The target is a metazoan nuclear receptor 2C2-associated protein-like sequence: MTDSLLASARVSVSSVLNRNVKEFGKQFLIDGSDETCWNSDEGLPQWVLLRFLHPVLIARLCVRFQGGFAGRECHLEGGDSPQTLRRLADFYPEDVNALQTFDVRAQQPVSVARLVFASSTDFYGRVVVYSLDLLGDCA

The starting nanobody binder, numbered sequentially, is: QVQLQESGGGLVQPGGSLRLSCAASGTISNLYYAGWYRQAPGKERELVASINRSGRAHYAESVEGRFTISRDNVKNTLYLQMNSLKPEDTAMYYCRDAVSDSWGQGTQVTVSS

Predicted starting complex, target first:
């Protein structure tokens, strides 16, 4: 049965605005607050890496951006380690604050996933994410 | 900083019950994505049960129907009710909070006749 995979995930991110992890760090991706966010620094690509404590089969992803700082050309990668990732799905968010859901048809379980924001609606390549979820099944 | 403190382990006979508790304290300690893991001597740490933000739980196949994970959001405490205990449930049990990526120090459960 498909459900959130976050309980078994360890999260890391590409960058944090001014290295201010206390206010803009990775924990705010999954803390359940509408008032806190991961805020990246400038530059592309930006990414979120999830290492799972056991293999998972990813079915869907959910993301909520700040308008003006949304990923444009994005993809999901997956594999057995950060060094062996392969592309699983492309997704193209709207530049809005609403929670957006994208189907992923992963064919095999993975131990590591990475959401890659290859471009951003922000000219300087920043993204701001209020929440992130991956839905699926344990493998 | 988040601190997790397990309690409730002990020695119990096969068929018995124990209730584990994990008290969470610190800045970002909401236990929205949390779980219990266990490690027996010579084995890798394995998932026992997890609970997501909605309260929906997931269980390892070996414990389903016997163990129940729950969360008290007021006390900021995660529980594991362990019924019908078997010798193969003997292990050190650890609490984990995913938001902070924190682990407790563990509580020993020993099931022995």
């Amino acid at each position: 049965m498909t459900d959130s995979l976050l309980a078994s995930a360890r999260v890391s991110v590409s960058s944090v605005l001014n290295r201010n992890v206390k206010e803009f760090g990775k924990q705010f991706l999954i803390d359940g607050s509408d008032e806190t966010c991961w805020n990246s620094d400038e530059g592309l690509p930006q990414w979120v890496l999830l290492r799972f404590l056991h293999p998972v089969l990813i079915a869907r992803l959910c993301v909520r951006f700040q308008g003006g700082f949304a990923g444009r050309e994005c993809h999901l990668e997956g594999g057995d380690s950060p060094q062996t990732l392969r592309r699983l799905a492309d997704f193209y968010p709207e530049d809005v604050n609403a929670l957006q859901t994208f189907d992923v048809r992963a064919q095999q379980p993975v131990s590591v996933a990475r959401l890659v924001f290859a471009s951003s609606t922000d000219f300087y390549g920043r993204v701001v994410v209020y929440s992130l979820d991956l839905l699926g099944d344990c493998a | 900083q988040v601190q997790l403190q397990e309690s409730g382990g002990g020695l119990v006979q096969p068929g018995g019950s124990l209730r584990l508790s994990c008290a969470a304290s610190g800045t970002i300690s909401n236990l929205y994505y949390a779980g219990w893991y266990r490690q027996a001597p010579g084995k890798e740490r394995e998932l026992v049960a997890s609970i997501n933000r909605s309260g929906r739980a997931h269980y390892a196949e070996s414990v389903e129907g016997r163990f129940t994970i729950s969360r008290d959001n007021v006390k900021n405490t995660l529980y594991l009710q362990m019924n019908s205990l078997k010798p193969e449930d003997t292990a050190m049990y650890y609490c984990r909070d995913a938001v902070s990526d924190s682990w407790g120090q563990g509580t020993q459960v020993t099931v022995s006749s």

All structures and outcomes here are computed predictions about the interface, not measurements.

## Step 1: H58Q

Binder His58, in CDR2, rests against target Cys138. What does H58Q do?

Predicted affinity falls. Gln58 only grazes target Ser4 and Cys138, and binder Ile28 loses target Gln27. In this pose, the ring probably packs better.

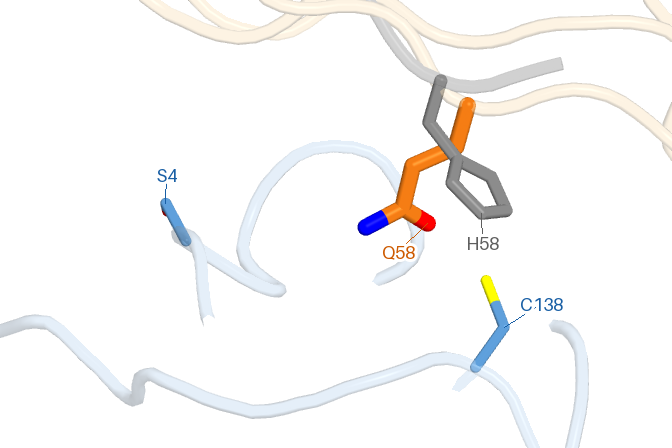
H58Q near target Ser4 and Cys138, with the old side chain gray, the new orange and target residues blue. Throughout, dashed lines are the polar contacts of just the one model drawn; the text follows the consensus of the predictions, so the two can differ.

## Step 2: N30P/Y32G/Y33W

In the binder's CDR1, Asn30 hydrogen-bonds to target Asp31's backbone, Tyr32 touches target Asp31 and Gly32, and Tyr33 meets target Leu6 and Ala7. How does N30P/Y32G/Y33W fare?

It is predicted to be very damaging, and no reliable pose emerges. Proline and glycine may reshape the loop, but no single change can be blamed.

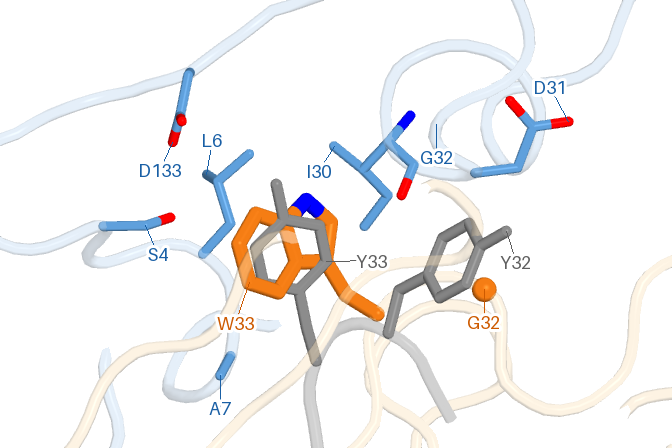
Y33W and Y32G near target Leu6, Ala7, Asp31 and Gly32.

## Step 3: S50A/R96K

Binder Ser50 (CDR2) grazes target Ala7, while binder Arg96 (CDR3) hydrogen-bonds to the target's Ala7 and Ala9 backbone and touches its Leu53. What follows from S50A/R96K?

Predicted affinity falls sharply, leaving the binder's placement uncertain. Lysine may be unable to reproduce arginine's branched hydrogen bonding, though that change is not tested alone.

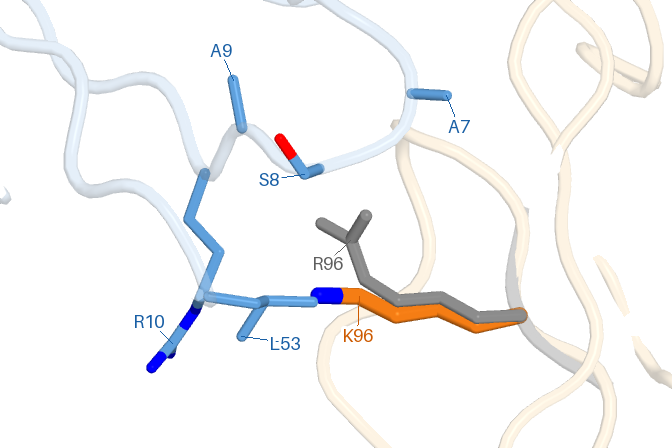
R96K, overlaid on the earlier pose, near target Ala7, Ala9 and Leu53.

## Step 4: I28N/N30L/R53F

Binder Ile28 (CDR1) touches target Gln27 and Phe28; binder Asn30 and Arg53 (CDR2) hydrogen-bond to the target backbone at Asp31 and Gly32, respectively. What does I28N/N30L/R53F do?

The trio is predicted to be highly damaging, with no dependable pose. Leucine and phenylalanine side chains cannot form those hydrogen bonds, which may contribute.

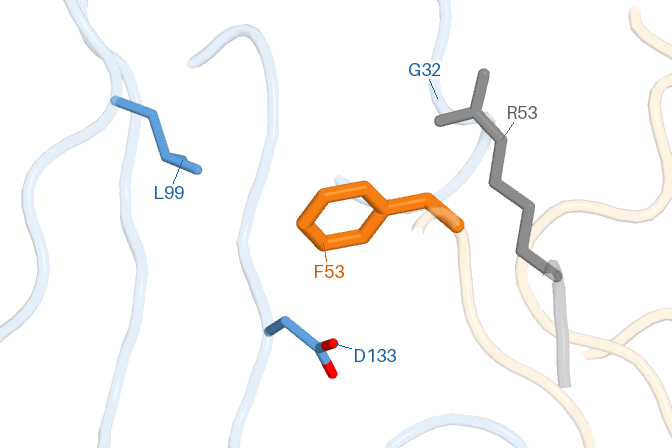
R53F near target Gly32, Leu99 and Asp133.

## Step 5: S54G

Binder Ser54, in CDR2, has no consistent target contact. Does S54G matter?

Predicted affinity falls steeply. Gly54 forms a backbone-to-backbone hydrogen bond with target Asp31, but the pose shifts. Binder Ile28, Leu47 and Asn52 lose target Gln27, His54 and Asp3, respectively, perhaps outweighing the gains.

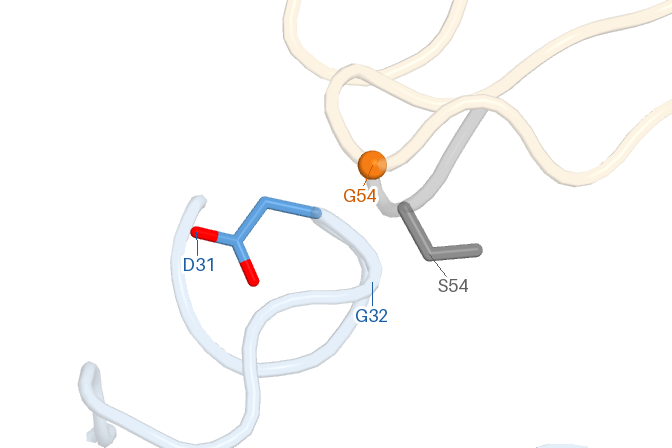
S54G near target Asp31 and Gly32, with the old binder overlaid on the new pose.

## Step 6: Y32W/I51L/R96T

Binder Tyr32 touches target Asp31 and Gly32, binder Ile51 (CDR2) brushes target Ala7, and binder Arg96 bonds to target Ala7 and Ala9. How does Y32W/I51L/R96T compare?

It is predicted to be severely damaging, and the binder cannot be placed reliably. As in step 3, losing Arg96 is a plausible but unproven cause.

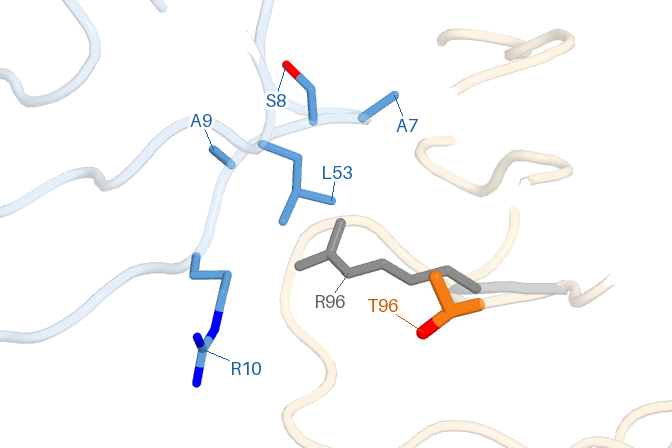
R96T, overlaid on the earlier pose, near target Ala7, Ala9 and Leu53.

## Step 7: V99I

Binder Val99, in CDR3, sits against target Ile30 and Asp31. What does V99I bring?

A large fall in predicted affinity follows. Ile99 meets target Gln27 and Ile30, and the pose shifts with the same losses as in step 5. The extra bulk may not fit the original arrangement.

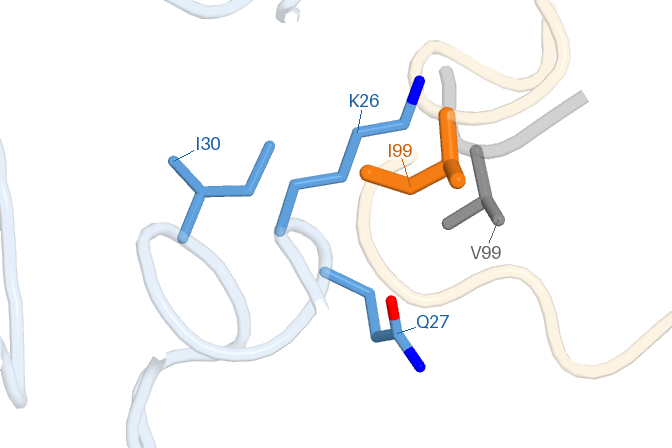
V99I near target Lys26, Gln27 and Ile30, with the old binder overlaid on the new pose.

## Step 8: Y33L

Binder Tyr33 lies against target Leu6 and Ala7. What happens with Y33L?

The change is predicted to be damaging. Leu33 keeps both contacts and adds target Ile30, but the binder shifts and sheds the same contacts elsewhere. Leucine may be a poor substitute for the broad ring.

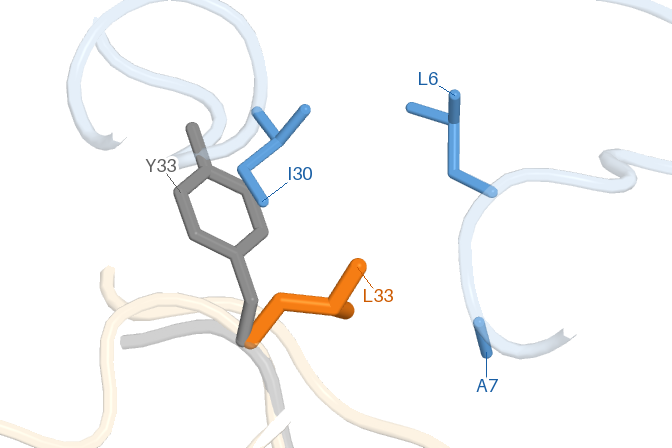
Y33L near target Leu6, Ala7 and Ile30, with the old binder overlaid on the new pose.

## Step 9: R53G/A98H/D101G

Binder Arg53 bonds to target Gly32; in CDR3, Ala98 touches target Ala7 and Asp101 forms a salt bridge with target Arg10. What does R53G/A98H/D101G do?

Predicted affinity falls greatly, and no trustworthy pose remains. The glycines remove polar side chains and histidine may crowd the interface; these effects cannot be separated.

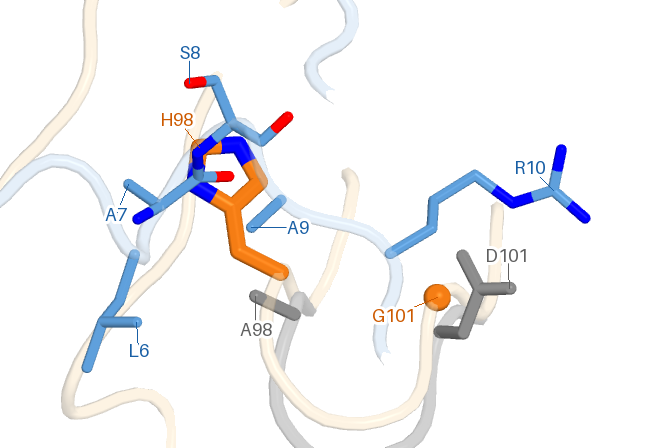
A98H and D101G, overlaid on the earlier pose, near target Ala7 and Arg10.

## Step 10: Y33F/R56N

Binder Tyr33 contacts target Leu6 and Ala7, while binder Arg56 (CDR2) touches target Met1 and forms a salt bridge with target Asp3. How does Y33F/R56N fare?

The pair is predicted to be very damaging, with the pose unresolved. The missing charge, the missing hydroxyl or both could be responsible.

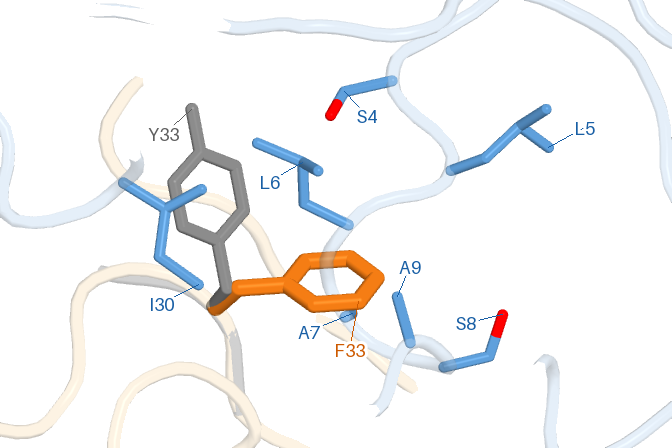
Y33F, overlaid on the earlier pose, near target Leu6, Ala7 and Ile30.

## Step 11: R53K/H58Q/A98V

The current lead is still the starting binder, whose Arg53, His58 and Ala98 contact target Gly32, Cys138 and Ala7, respectively. What does R53K/H58Q/A98V do?

Predicted affinity rises, making this the current lead. In a shifted pose, Lys53 touches target Gly32, Val98 meets target Ala7, and Gln58 touches target Asp3 and hydrogen-bonds to target Ser4's backbone. Binder Tyr33 and framework Tyr37 gain hydrogen bonds to target Ala7's backbone. Since H58Q alone is unfavorable, its partners may enable this arrangement.

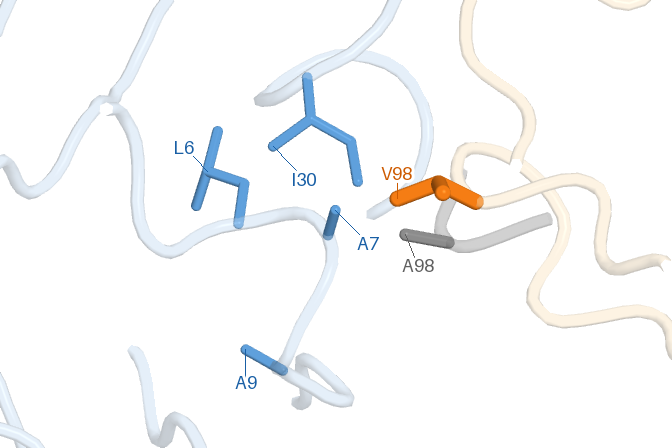
A98V near target Leu6, Ala7, Ala9 and Ile30.

## Step 12: Y33E/R56S/D101L

Binder Tyr33 engages target Leu6 and Ala7, binder Arg56 pairs with target Asp3, and binder Asp101 touches target Arg10. What follows from Y33E/R56S/D101L?

Predicted affinity falls far below the current lead's, without a credible pose. Losing a ring and two complementary charges together probably removes too much.

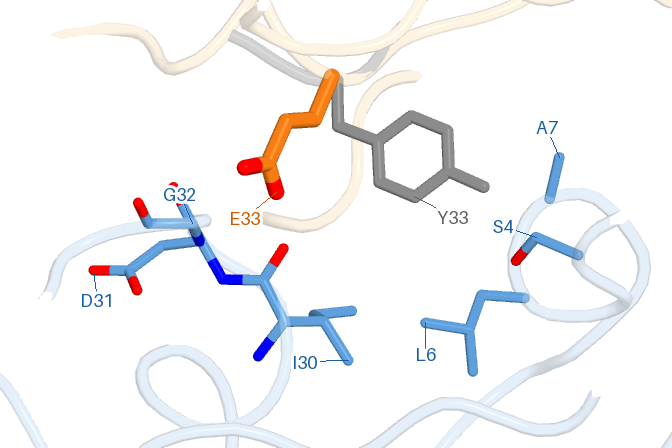
Y33E, overlaid on the earlier pose, near target Leu6, Ala7 and Asp31.

## Step 13: Y33V

Binder Tyr33 covers target Leu6 and Ala7, hydrogen-bonding to the latter's backbone. What does Y33V alone do?

It is predicted to be strongly damaging. Val33 merely brushes target Ile30, apparently too short to replace the ring, and has no hydroxyl to offer.

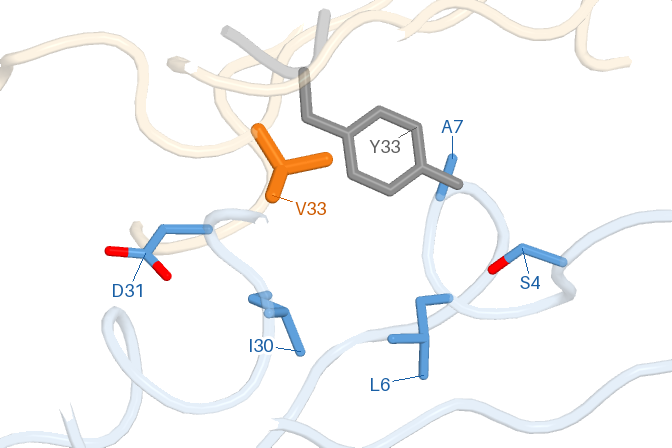
Y33V near target Leu6, Ala7 and Ile30.

## Step 14: S54G

In the current lead, Ser54 still lacks a stable target contact. How does S54G fare here?

It is predicted to be advantageous and is kept. Gly54 again bonds backbone to backbone with target Asp31, and binder Tyr32 gains target Gln27, Phe28 and Asp31, although some contacts go, including binder Tyr33's hydrogen bond. The contacts forfeited in step 5 are already absent, which may explain the reversal.

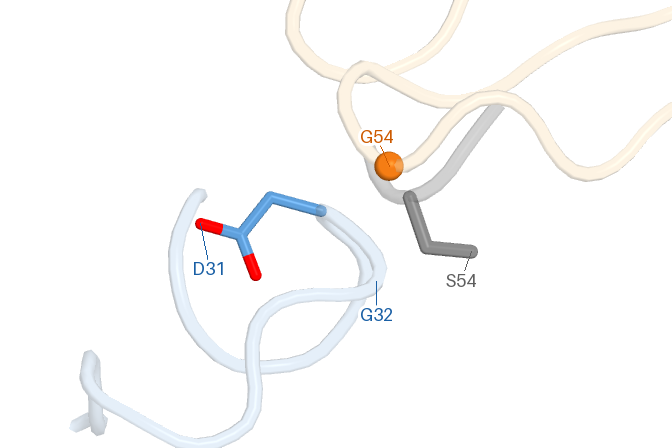
S54G near target Asp31 and Gly32, with the old binder overlaid on the new pose.

## Step 15: N52R/A57T

In the binder's CDR2, Asn52 now touches target Asp31, while Ala57 has no regular target partner. What does N52R/A57T do?

Predicted affinity rises, and both changes join the current lead. Arg52 forms a salt bridge with target Asp133, hydrogen-bonds to the target's Ser4 and Ile30 backbone, and lies against its Asp31 and Gly32. Binder Tyr33 regains its hydrogen bond. Thr57 makes no lasting contact, so arginine is the likelier contributor, though neither is tested alone.

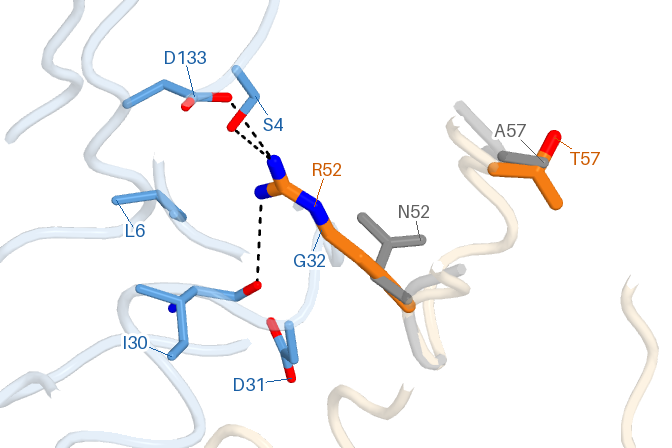
N52R/A57T with target Ser4, Ile30, Asp31, Gly32 and Asp133.

## Step 16: Q58L/V98I

Binder Gln58 touches target Asp3 and bonds to target Ser4's backbone; binder Val98 skims target Leu6, Ala7, Ala9 and Ile30. How does Q58L/V98I compare?

The pair is predicted to be damaging and is dropped. Ile98 meets target Ala7, and Leu58 retains target Asp3 but loses the hydrogen bond. That loss, plus binder Tyr37 leaving target Leu53, may explain the decline.

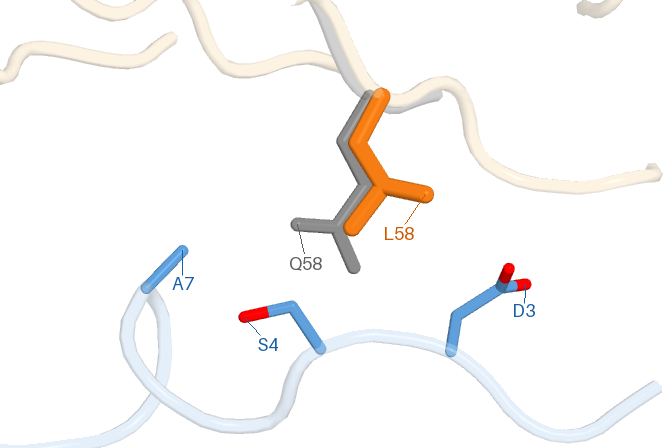
Q58L near target Asp3, Ser4 and Ala7.

## What the predictions favor

The best design carries N52R/R53K/S54G/A57T/H58Q/A98V, with predicted affinity far above the start: QVQLQESGGGLVQPGGSLRLSCAASGTISNLYYAGWYRQAPGKERELVASIRKGGRTQYAESVEGRFTISRDNVKNTLYLQMNSLKPEDTAMYYCRDVVSDSWGQGTQVTVSS

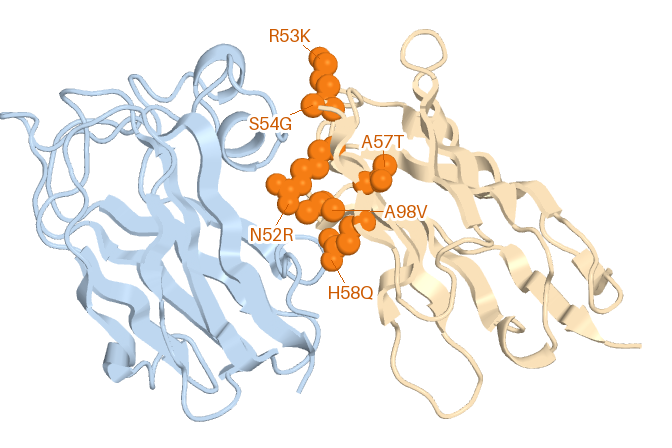
The final complex, with the target pale blue, the binder pale orange and changed side chains as orange spheres.

The predictions favor hydrogen bonds to the target's backbone. Binder Tyr33, Tyr37 and Arg96 bond to target Ala7, with Arg96 also reaching target Ala9. Binder Gln58 bonds to target Ser4, and the backbones of binder Lys53 and Gly54 bond to target Asp31.

They also favor complementary charges: binder Arg52 and Arg56 facing the target's acidic Asp3 and Asp133 patch, and binder Asp101 facing target Arg10. Aromatic side chains supply packing, with binder Tyr32 against target Gln27 and Phe28, and framework Tyr37 and Trp103 against target Leu53.

In the binder, they disfavor smaller aliphatic residues at position 33 and, in the starting design, isoleucine at 99. Replacing Arg56, Arg96 or Asp101 also looks risky, although that evidence comes only from combined changes. Gly54 and Gln58 depend on context: each lowers predicted affinity when added alone to the start, yet both belong to the best design.